The site on this bacterial PTS EIIB type-2 domain-containing protein poses a mixed chemical problem. One side consists of loops rich in small and polar residues, with exposed backbone and hydroxyl groups that need hydrogen-bond partners once water is displaced. The other presents valine, leucine and methionine beside a charged glutamate. The design that has to span both is a minibinder of 88 residues.

Target sequence: MKKLSIISVCGSGTVTSSMIANKVKDLLEDNGYSASTVEVNPAGVDALLSSGTYDIIVHTSPLLADYDLPTINSVGFLTGMGEEEFIEKLLSTAKEIAGE

Starting binder sequence: SLYRIFRRAGDAGDPNYFNPGEGSYFYELLERFIRERRLDEEAFEERVEEALEEYEEAMRRAESREERFRLAEEFILAVARRARELAQ

Co-folded model of the target and the binder:
Amino acid sequence: MKKLSIISVCGSGTVTSSMIANKVKDLLEDNGYSASTVEVNPAGVDALLSSGTYDIIVHTSPLLADYDLPTINSVGFLTGMGEEEFIEKLLSTAKEIAGE
Amino acid sequence: SLYRIFRRAGDAGDPNYFNPGEGSYFYELLERFIRERRLDEEAFEERVEEALEEYEEAMRRAESREERFRLAEEFILAVARRARELAQ
């Protein structure tokens, strides 16, 4: 089982940011990955990357830098418009990381 | 039009959500939704105008970048809700 570590970046601390992280985790687990998520605001991303190893950033807010790992805009999960497109991008990215 | 709404939102707040010069991803998703569902654009714009005015006022009072991000996400949700309601 391939493990994926996800950073979820939202500009707010609302229930919706937690929902996005949970939906991403559930989606990956339903597709054969072991997934962990951490939620952070945009300013906190650098600290996470300094102190740990992560595979994917998903974000609803702007990112404050160009990061060296895959980043995927998750506004489709936030708004309910374009969920299929987000799902396709996320699973494609996971497959590439897993070497499939 | 939708462009005018997003231009006002970007001018009031963080352009990267509403993107002068790159087309917001949310703008692309919303434009596609409106077109595919054949929504009455005038009715949609009327439904959004109050939310846009409230957002603009709140953004003028915002004192931190975190608050501005929160307001932008709340506005995005409000716009999306109105589009989905009109499509029902």
């Amino acid at each position: 089982m391939k493990k994926l570590s996800i950073i979820s970046v939202c500009g707010s601390g609302t229930v919706t940011s937690s929902m996005i992280a949970n939906k991403v985790k559930d989606l990956l687990e339903d597709n054969g990955y072991s997934a962990s998520t951490v939620e952070v605001n945009p300013a906190g991303v650098d600290a996470l990357l300094s102190s740990g190893t992560y595979d994917i950033i998903v974000h609803t807010s702007p990112l404050l830098a160009d990061y060296d790992l895959p980043t995927i805009n998750s506004v489709g999960f936030l708004t309910g418009m374009g969920e299929e497109e987000f799902i396709e991008k996320l699973l494609s990215t996971a497959k590439e990381i897993a070497g499939e | 039009s939708l462009y005018r709404i997003f231009r006002r939102a970007g001018d009031a707040g963080d352009p990267n959500y509403f993107n002068p010069g790159e087309g917001s991803y949310f703008y692309e998703l919303l434009e596609r939704f409106i077109r595919e569902r054949r929504l009455d654009e005038e009715a949609f714009e009327e439904r959004v105008e109050e939310a846009l005015e409230e957002y603009e006022e709140a953004m003028r009072r915002a004192e931190s970048r975190e608050e501005r991000f929160r307001l932008a996400e709340e506005f995005i949700l409000a716009v999306a809700r109105r589009a989905r309601e009109l499509a029902q």

All structures and binding outcomes here are predictions, with no experimental measurements behind them.

In the starting model, binder helix 2 lays F26, L29, L30 and F33 over the patch formed by target V75, T79 and M81. Helix 4 brings F69, R70 and E73 to the target loop spanning C10 to S12, and the binder's loop residues N16 and Y17 rest on target P62. Each variant is made from, and compared with, the best design so far, called the parent.

## Variant 1: F69W

If F69W is made, the binder is predicted to bind the target far better. On helix 4, the phenylalanine lies against target G11, P42 and P62. Tryptophan keeps G11 and P42, gives up P62, and reaches N41, A43 and L64. Its larger ring system probably covers this loop surface more fully. The variant becomes the parent.

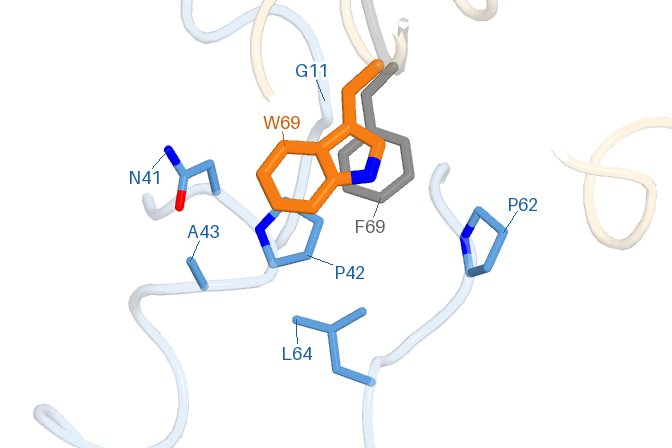
F69W beside target G11, N41, P42, A43, P62 and L64, with the old side chain in gray, the new one in orange and target residues in blue. In every panel, a dashed line is a polar contact in that particular model; the discussion ignores those that don't recur across predictions.

## Variant 2: F33M/W69T/R70T/E73V

In the event of F33M/W69T/R70T/E73V, predicted affinity falls sharply. The variant has no reliable modelled placement, so only the parent's contacts offer clues. There, binder F33 touches target M81, W69 covers the surface around target P42, and R70 grazes target G11 and S12. Binder E73 hydrogen-bonds to the backbone of target G11 and S12 and to the S12 and T60 side chains. Valine cannot make those bonds and threonine cannot replace a large ring, but the blame cannot be divided among the substitutions.

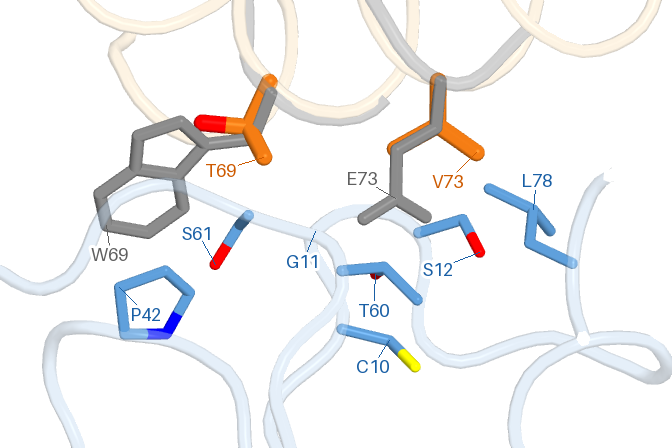
E73V and W69T, with the variant laid onto the parent's pose, near target C10, G11, S12, P42 and T60.

## Variant 3: Y25G

Against the parent, Y25G is predicted to give a poorer binder. The tyrosine extends from a binder loop to lie on target N73, V75 and E85, with a hydrogen bond to E85. Glycine only brushes N73 and V75. New contacts elsewhere, including a hydrogen bond from the backbone of binder S24 to target N73, apparently fail to repay the loss of the ring and its hydroxyl.

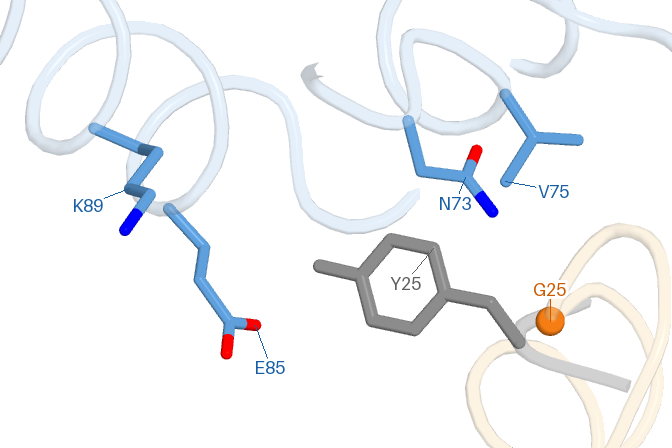
Y25G with target N73, V75, E85 and K89.

## Variant 4: I76L

The I76L substitution compromises computed affinity for the target. This helix 4 isoleucine sits at the edge of contact with target V75, L78 and T79. Leucine settles against V75, and binder R70 gains a backbone-to-backbone hydrogen bond with target G11. These apparent gains do not explain the decline, and I76 stays.

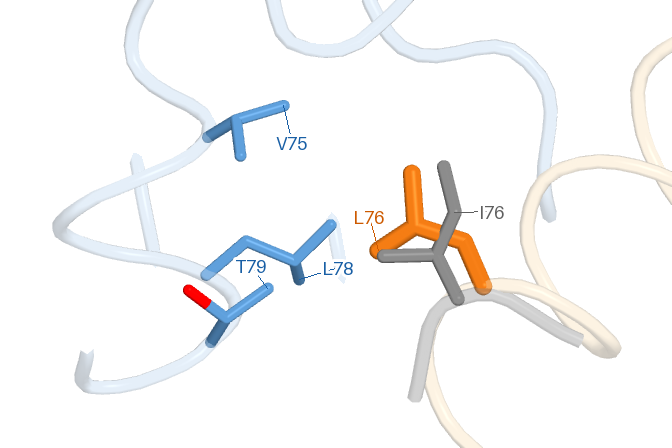
I76L with target V75, L78 and T79.

## Variant 5: L30Y

The predicted verdict on L30Y is reduced binding. Both side chains reach from helix 2 to target M81. Elsewhere, binder D14 gains contact with target P62, while binder Y25 loses its hydrogen bond to target E85. The bulkier ring may shift the neighbouring interface without finding a new partner of its own.

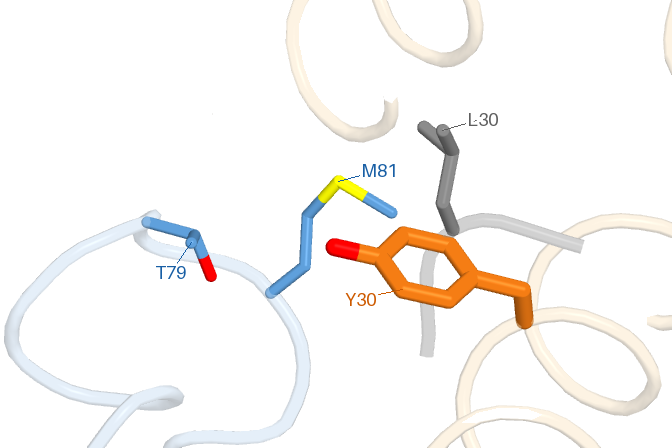
L30Y with target T79 and M81.

## Variant 6: D14N/Y25A/W69Y/R84E

Modelled binding strength for D14N/Y25A/W69Y/R84E seems far lower than for the parent. Binder position 14 remains marginal to target P62, but alanine at 25 keeps only target N73, losing V75 and E85. Tyrosine at 69 reverts to the contacts of the original phenylalanine. On the same helix, R84E removes a hydrogen bond to the backbone of target G80. Any of these losses could contribute, and this variant isolates none of them.

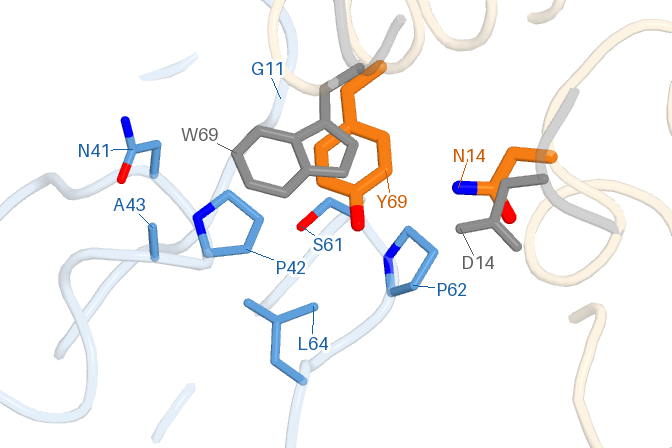
W69Y and D14N with target G11, N41, P42, A43, S61, P62 and L64.

## Variant 7: L29Y

If L29Y is made, the binder is expected to bind the target about equally well. This helix 2 position trades target M81 for V75 and G76. Binder Y17 gains a hydrogen bond to target S61, and binder Y25 switches its hydrogen bonding from target E85 to H59. The exchanges seem to cancel, and the parent is retained.

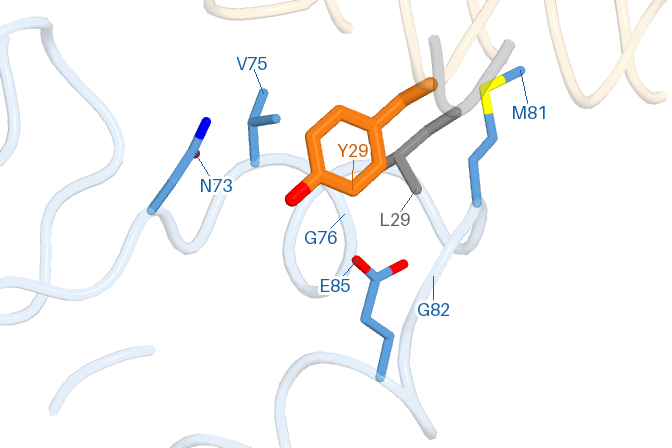
L29Y with target N73, V75, G76, M81, G82 and E85.

## Variant 8: Y25G/E28R/E31R/R37H

In the event of Y25G/E28R/E31R/R37H, affinity for the target is predicted to increase. Glycine again gives up the tyrosine's packing and its bond to target E85. The three helix 2 positions make no steady target contact before or after. Binder E22 gains a hydrogen bond to target N73, and target M81 gains binder A80 as a partner while losing L29.

Since Y25G alone is unfavorable in the same parent, the other substitutions presumably offset it or change its effect. They make the binder's net charge more positive, which might suit this acidic target, though the contacts do not establish a cause. All four are carried forward with W69 in the new parent.

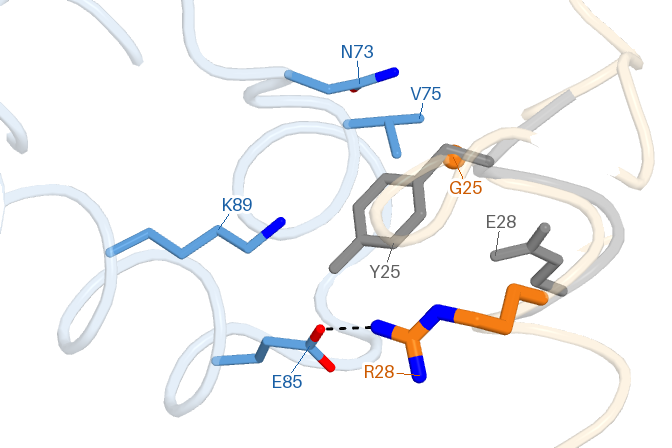
Y25G and E28R with target N73, V75, E85 and K89.

## Variant 9: W69S

Against the parent, W69S is predicted to give a much poorer binder. Tryptophan here covers target G11, N41, P42 and A43, whereas serine reaches only G11. Binder R70 also loses target S12, and binder E73 loses both its packing on target G11 and its bond to that residue's backbone. The large ring may therefore steady its helix 4 neighbours as well as bury surface itself.

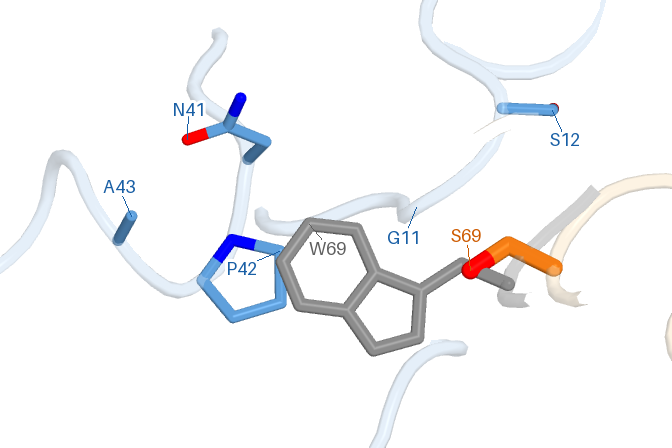
W69S with target G11, S12, N41, P42 and A43.

## Variant 10: Y17F/F33L/R65D/E73I

The Y17F/F33L/R65D/E73I combination severely compromises predicted affinity, and no dependable bound arrangement emerges. In the parent, Y17 lies on target S61 and P62, F33 meets target M81, and R65 skims target A43 and L64. Binder E73 hydrogen-bonds to target G11, S12 and T60. Placing nonpolar isoleucine against those polar groups is a plausible cause, although the accompanying substitutions may matter too.

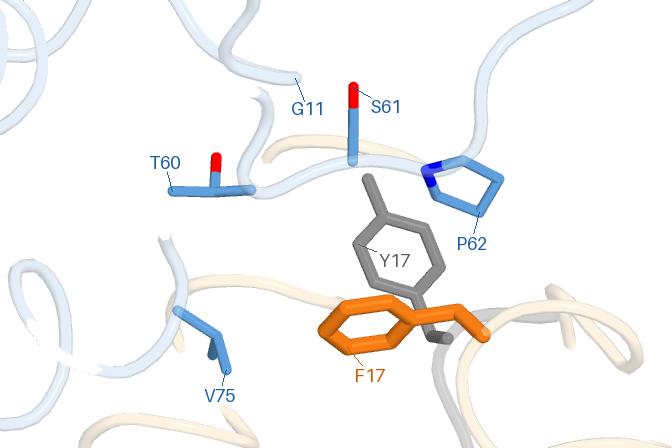
Y17F, with the variant laid onto the parent's pose, near target G11, T60, S61, P62 and V75.

## Variant 11: S24L

The computed verdict on S24L is reduced binding. The binder's loop serine makes only glancing contact with target N73, V75, E85 and K89. Leucine presses against target T60, S61, P62 and V75, and its backbone bonds to N73. However, binder E22 loses its bond to target N73, binder E73 its packing on target G11, and binder A80 its contact with target M81. Despite some other gains, accommodating the leucine seems to cost more than it returns.

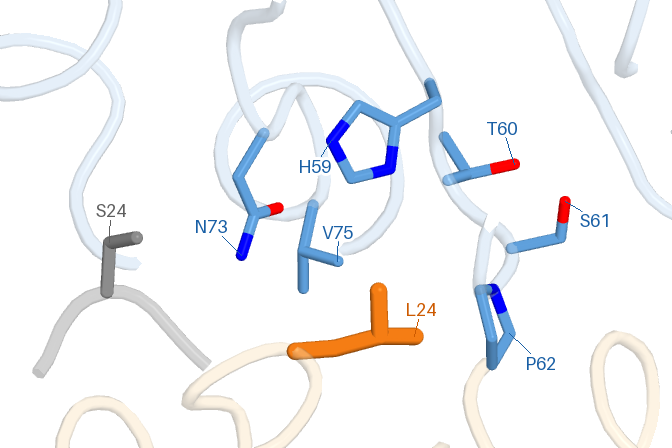
S24L, with the old binder laid onto the new pose, near target H59, T60, S61, P62, N73 and V75.

## Variant 12: L30M

Predicted binding strength for L30M seems far lower than for the parent. Leucine rests on target M81, while the methionine variant cannot be placed with confidence, leaving no new contacts to explain so large an effect. Taken with L30Y, the result suggests that this position depends on leucine's compact, branched shape, perhaps also for packing within the binder.

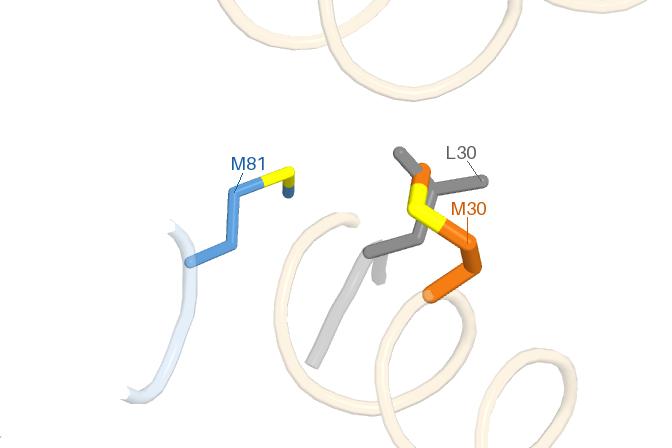
L30M with target M81.

## Variant 13: R32S/E73Q/A80Y/A83L

If R32S/E73Q/A80Y/A83L is made, the binder is expected to bind far worse. Its position on the target becomes uncertain. Serine cannot keep the salt bridge from binder R32 to target E85, and glutamine removes the charge from binder E73's hydrogen-bond network. Larger side chains replace binder A80, which sits against target T79 and M81, and A83, which just reaches M81. Lost polar interactions and crowding are both plausible, and cannot be separated here.

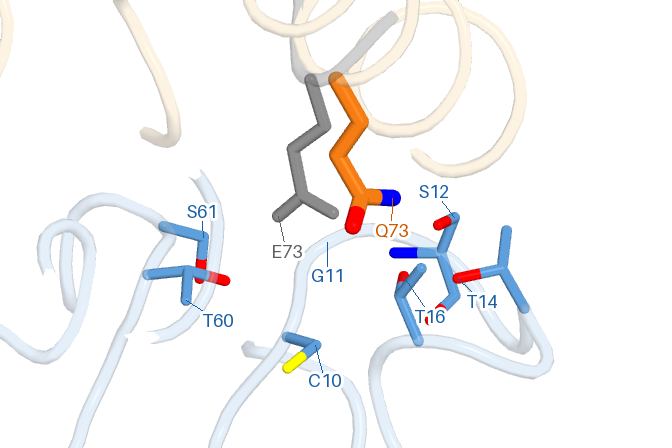
E73Q, with the variant laid onto the parent's pose, near target C10, G11, S12, T14, T16, T60 and S61.

## Variant 14: L29V

In the event of L29V, computed affinity stays about where it is. In this parent, the leucine only skirts target V75, G76, M81, G82 and E85, and valine settles on G82. Together with the neutral result for tyrosine in the previous parent, this suggests a position tolerant of different sizes. The substitution is not carried forward.

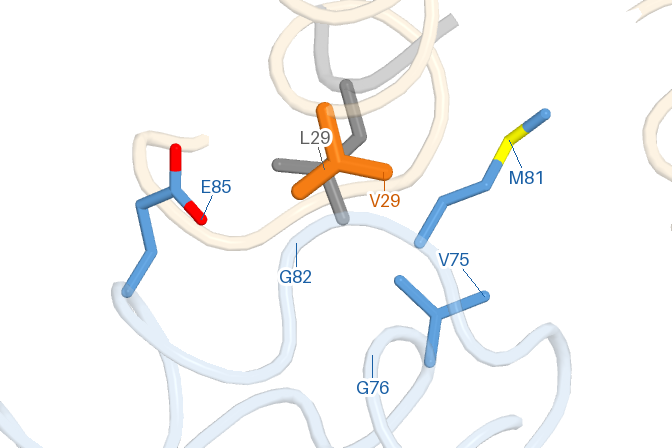
L29V with target V75, G76, M81, G82 and E85.

## Variant 15: W69Y

Against the parent, W69Y is predicted to leave a far weaker binder. Tyrosine holds target G11 and P42 but loses N41 and A43. Tested alone, it shows that an aromatic ring is not sufficient. Phenylalanine, serine and tyrosine all miss N41 and A43, so the reach of tryptophan's fused rings is the likely advantage.

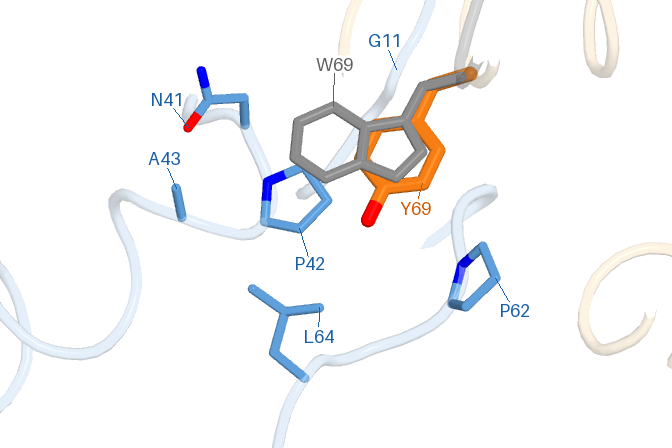
W69Y with target G11, N41, P42, A43, P62 and L64.

## Variant 16: F26Q

The F26Q substitution greatly compromises modelled affinity. Phenylalanine on helix 2 spans target V75 and T79, while glutamine keeps only V75. The wider interface shifts too: although some contacts form, binder N16 loses target P62, binder E22 its bond to target N73, and binder W69 its contact with target G11. A flexible polar amide is probably a poor replacement for a rigid ring on this largely nonpolar patch.

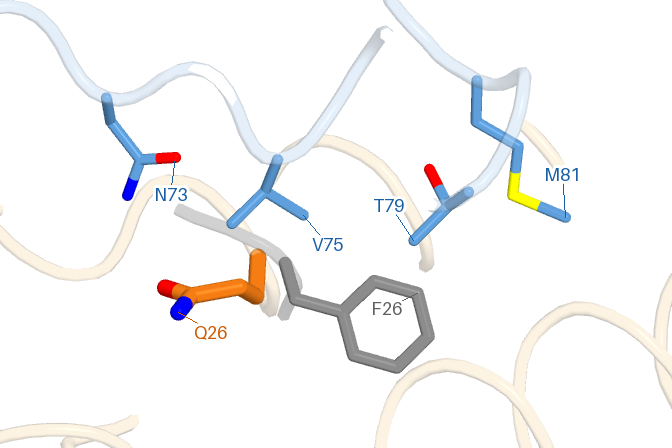
F26Q with target N73, V75, T79 and M81.

## What this target wants

The best design is variant 8, which carries Y25G/E28R/E31R/R37H/F69W relative to the start. It is predicted to bind far better than the starting design, and its interface is modelled with confidence.

Final binder sequence: SLYRIFRRAGDAGDPNYFNPGEGSGFYRLLRRFIREHRLDEEAFEERVEEALEEYEEAMRRAESREERWRLAEEFILAVARRARELAQ

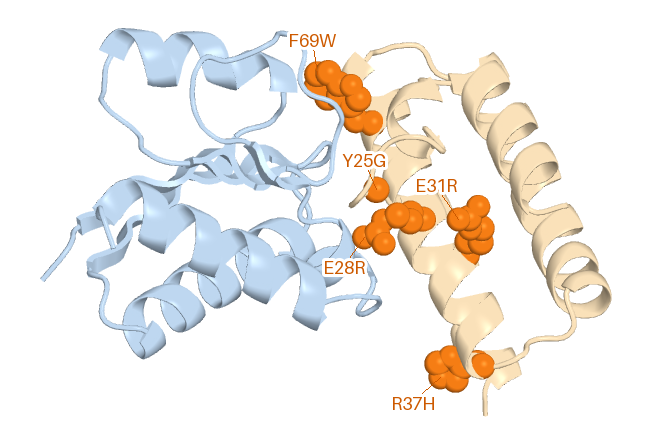
The whole final complex, with the target in pale blue, the binder in pale orange and side chains that differ from the start as orange spheres.

The predictions favor tryptophan at binder position 69, covering target G11, N41, P42 and A43. They also support keeping glutamate at binder position 73 to accept hydrogen bonds from target G11, S12 and T60. Every variant that replaces it fares far worse, although each carries other substitutions, so its individual importance remains an inference.

Across the nonpolar patch, the predictions favor binder F26 against target V75 and T79, binder L30 against target M81, and isoleucine over leucine at binder position 76. The final model also keeps binder N16 and Y17 on target P62, F33 and A80 on target M81, L77 on target L78, R32 paired with target E85, and R84 bonded to the backbone of target T79. None of these supporting residues is tested alone.

Binder position 29 accepts leucine, valine or tyrosine. Glycine at 25 is favored only in company with the substitutions that make helix 2 more positive. The changes to avoid, on these predictions, are smaller side chains at 69, a polar replacement at 26 and leucine in the loop at 24. Even conservative hydrophobic exchanges at 30 and 76 carry a predicted cost, which suggests that this patch needs the proper shape as well as nonpolar surface.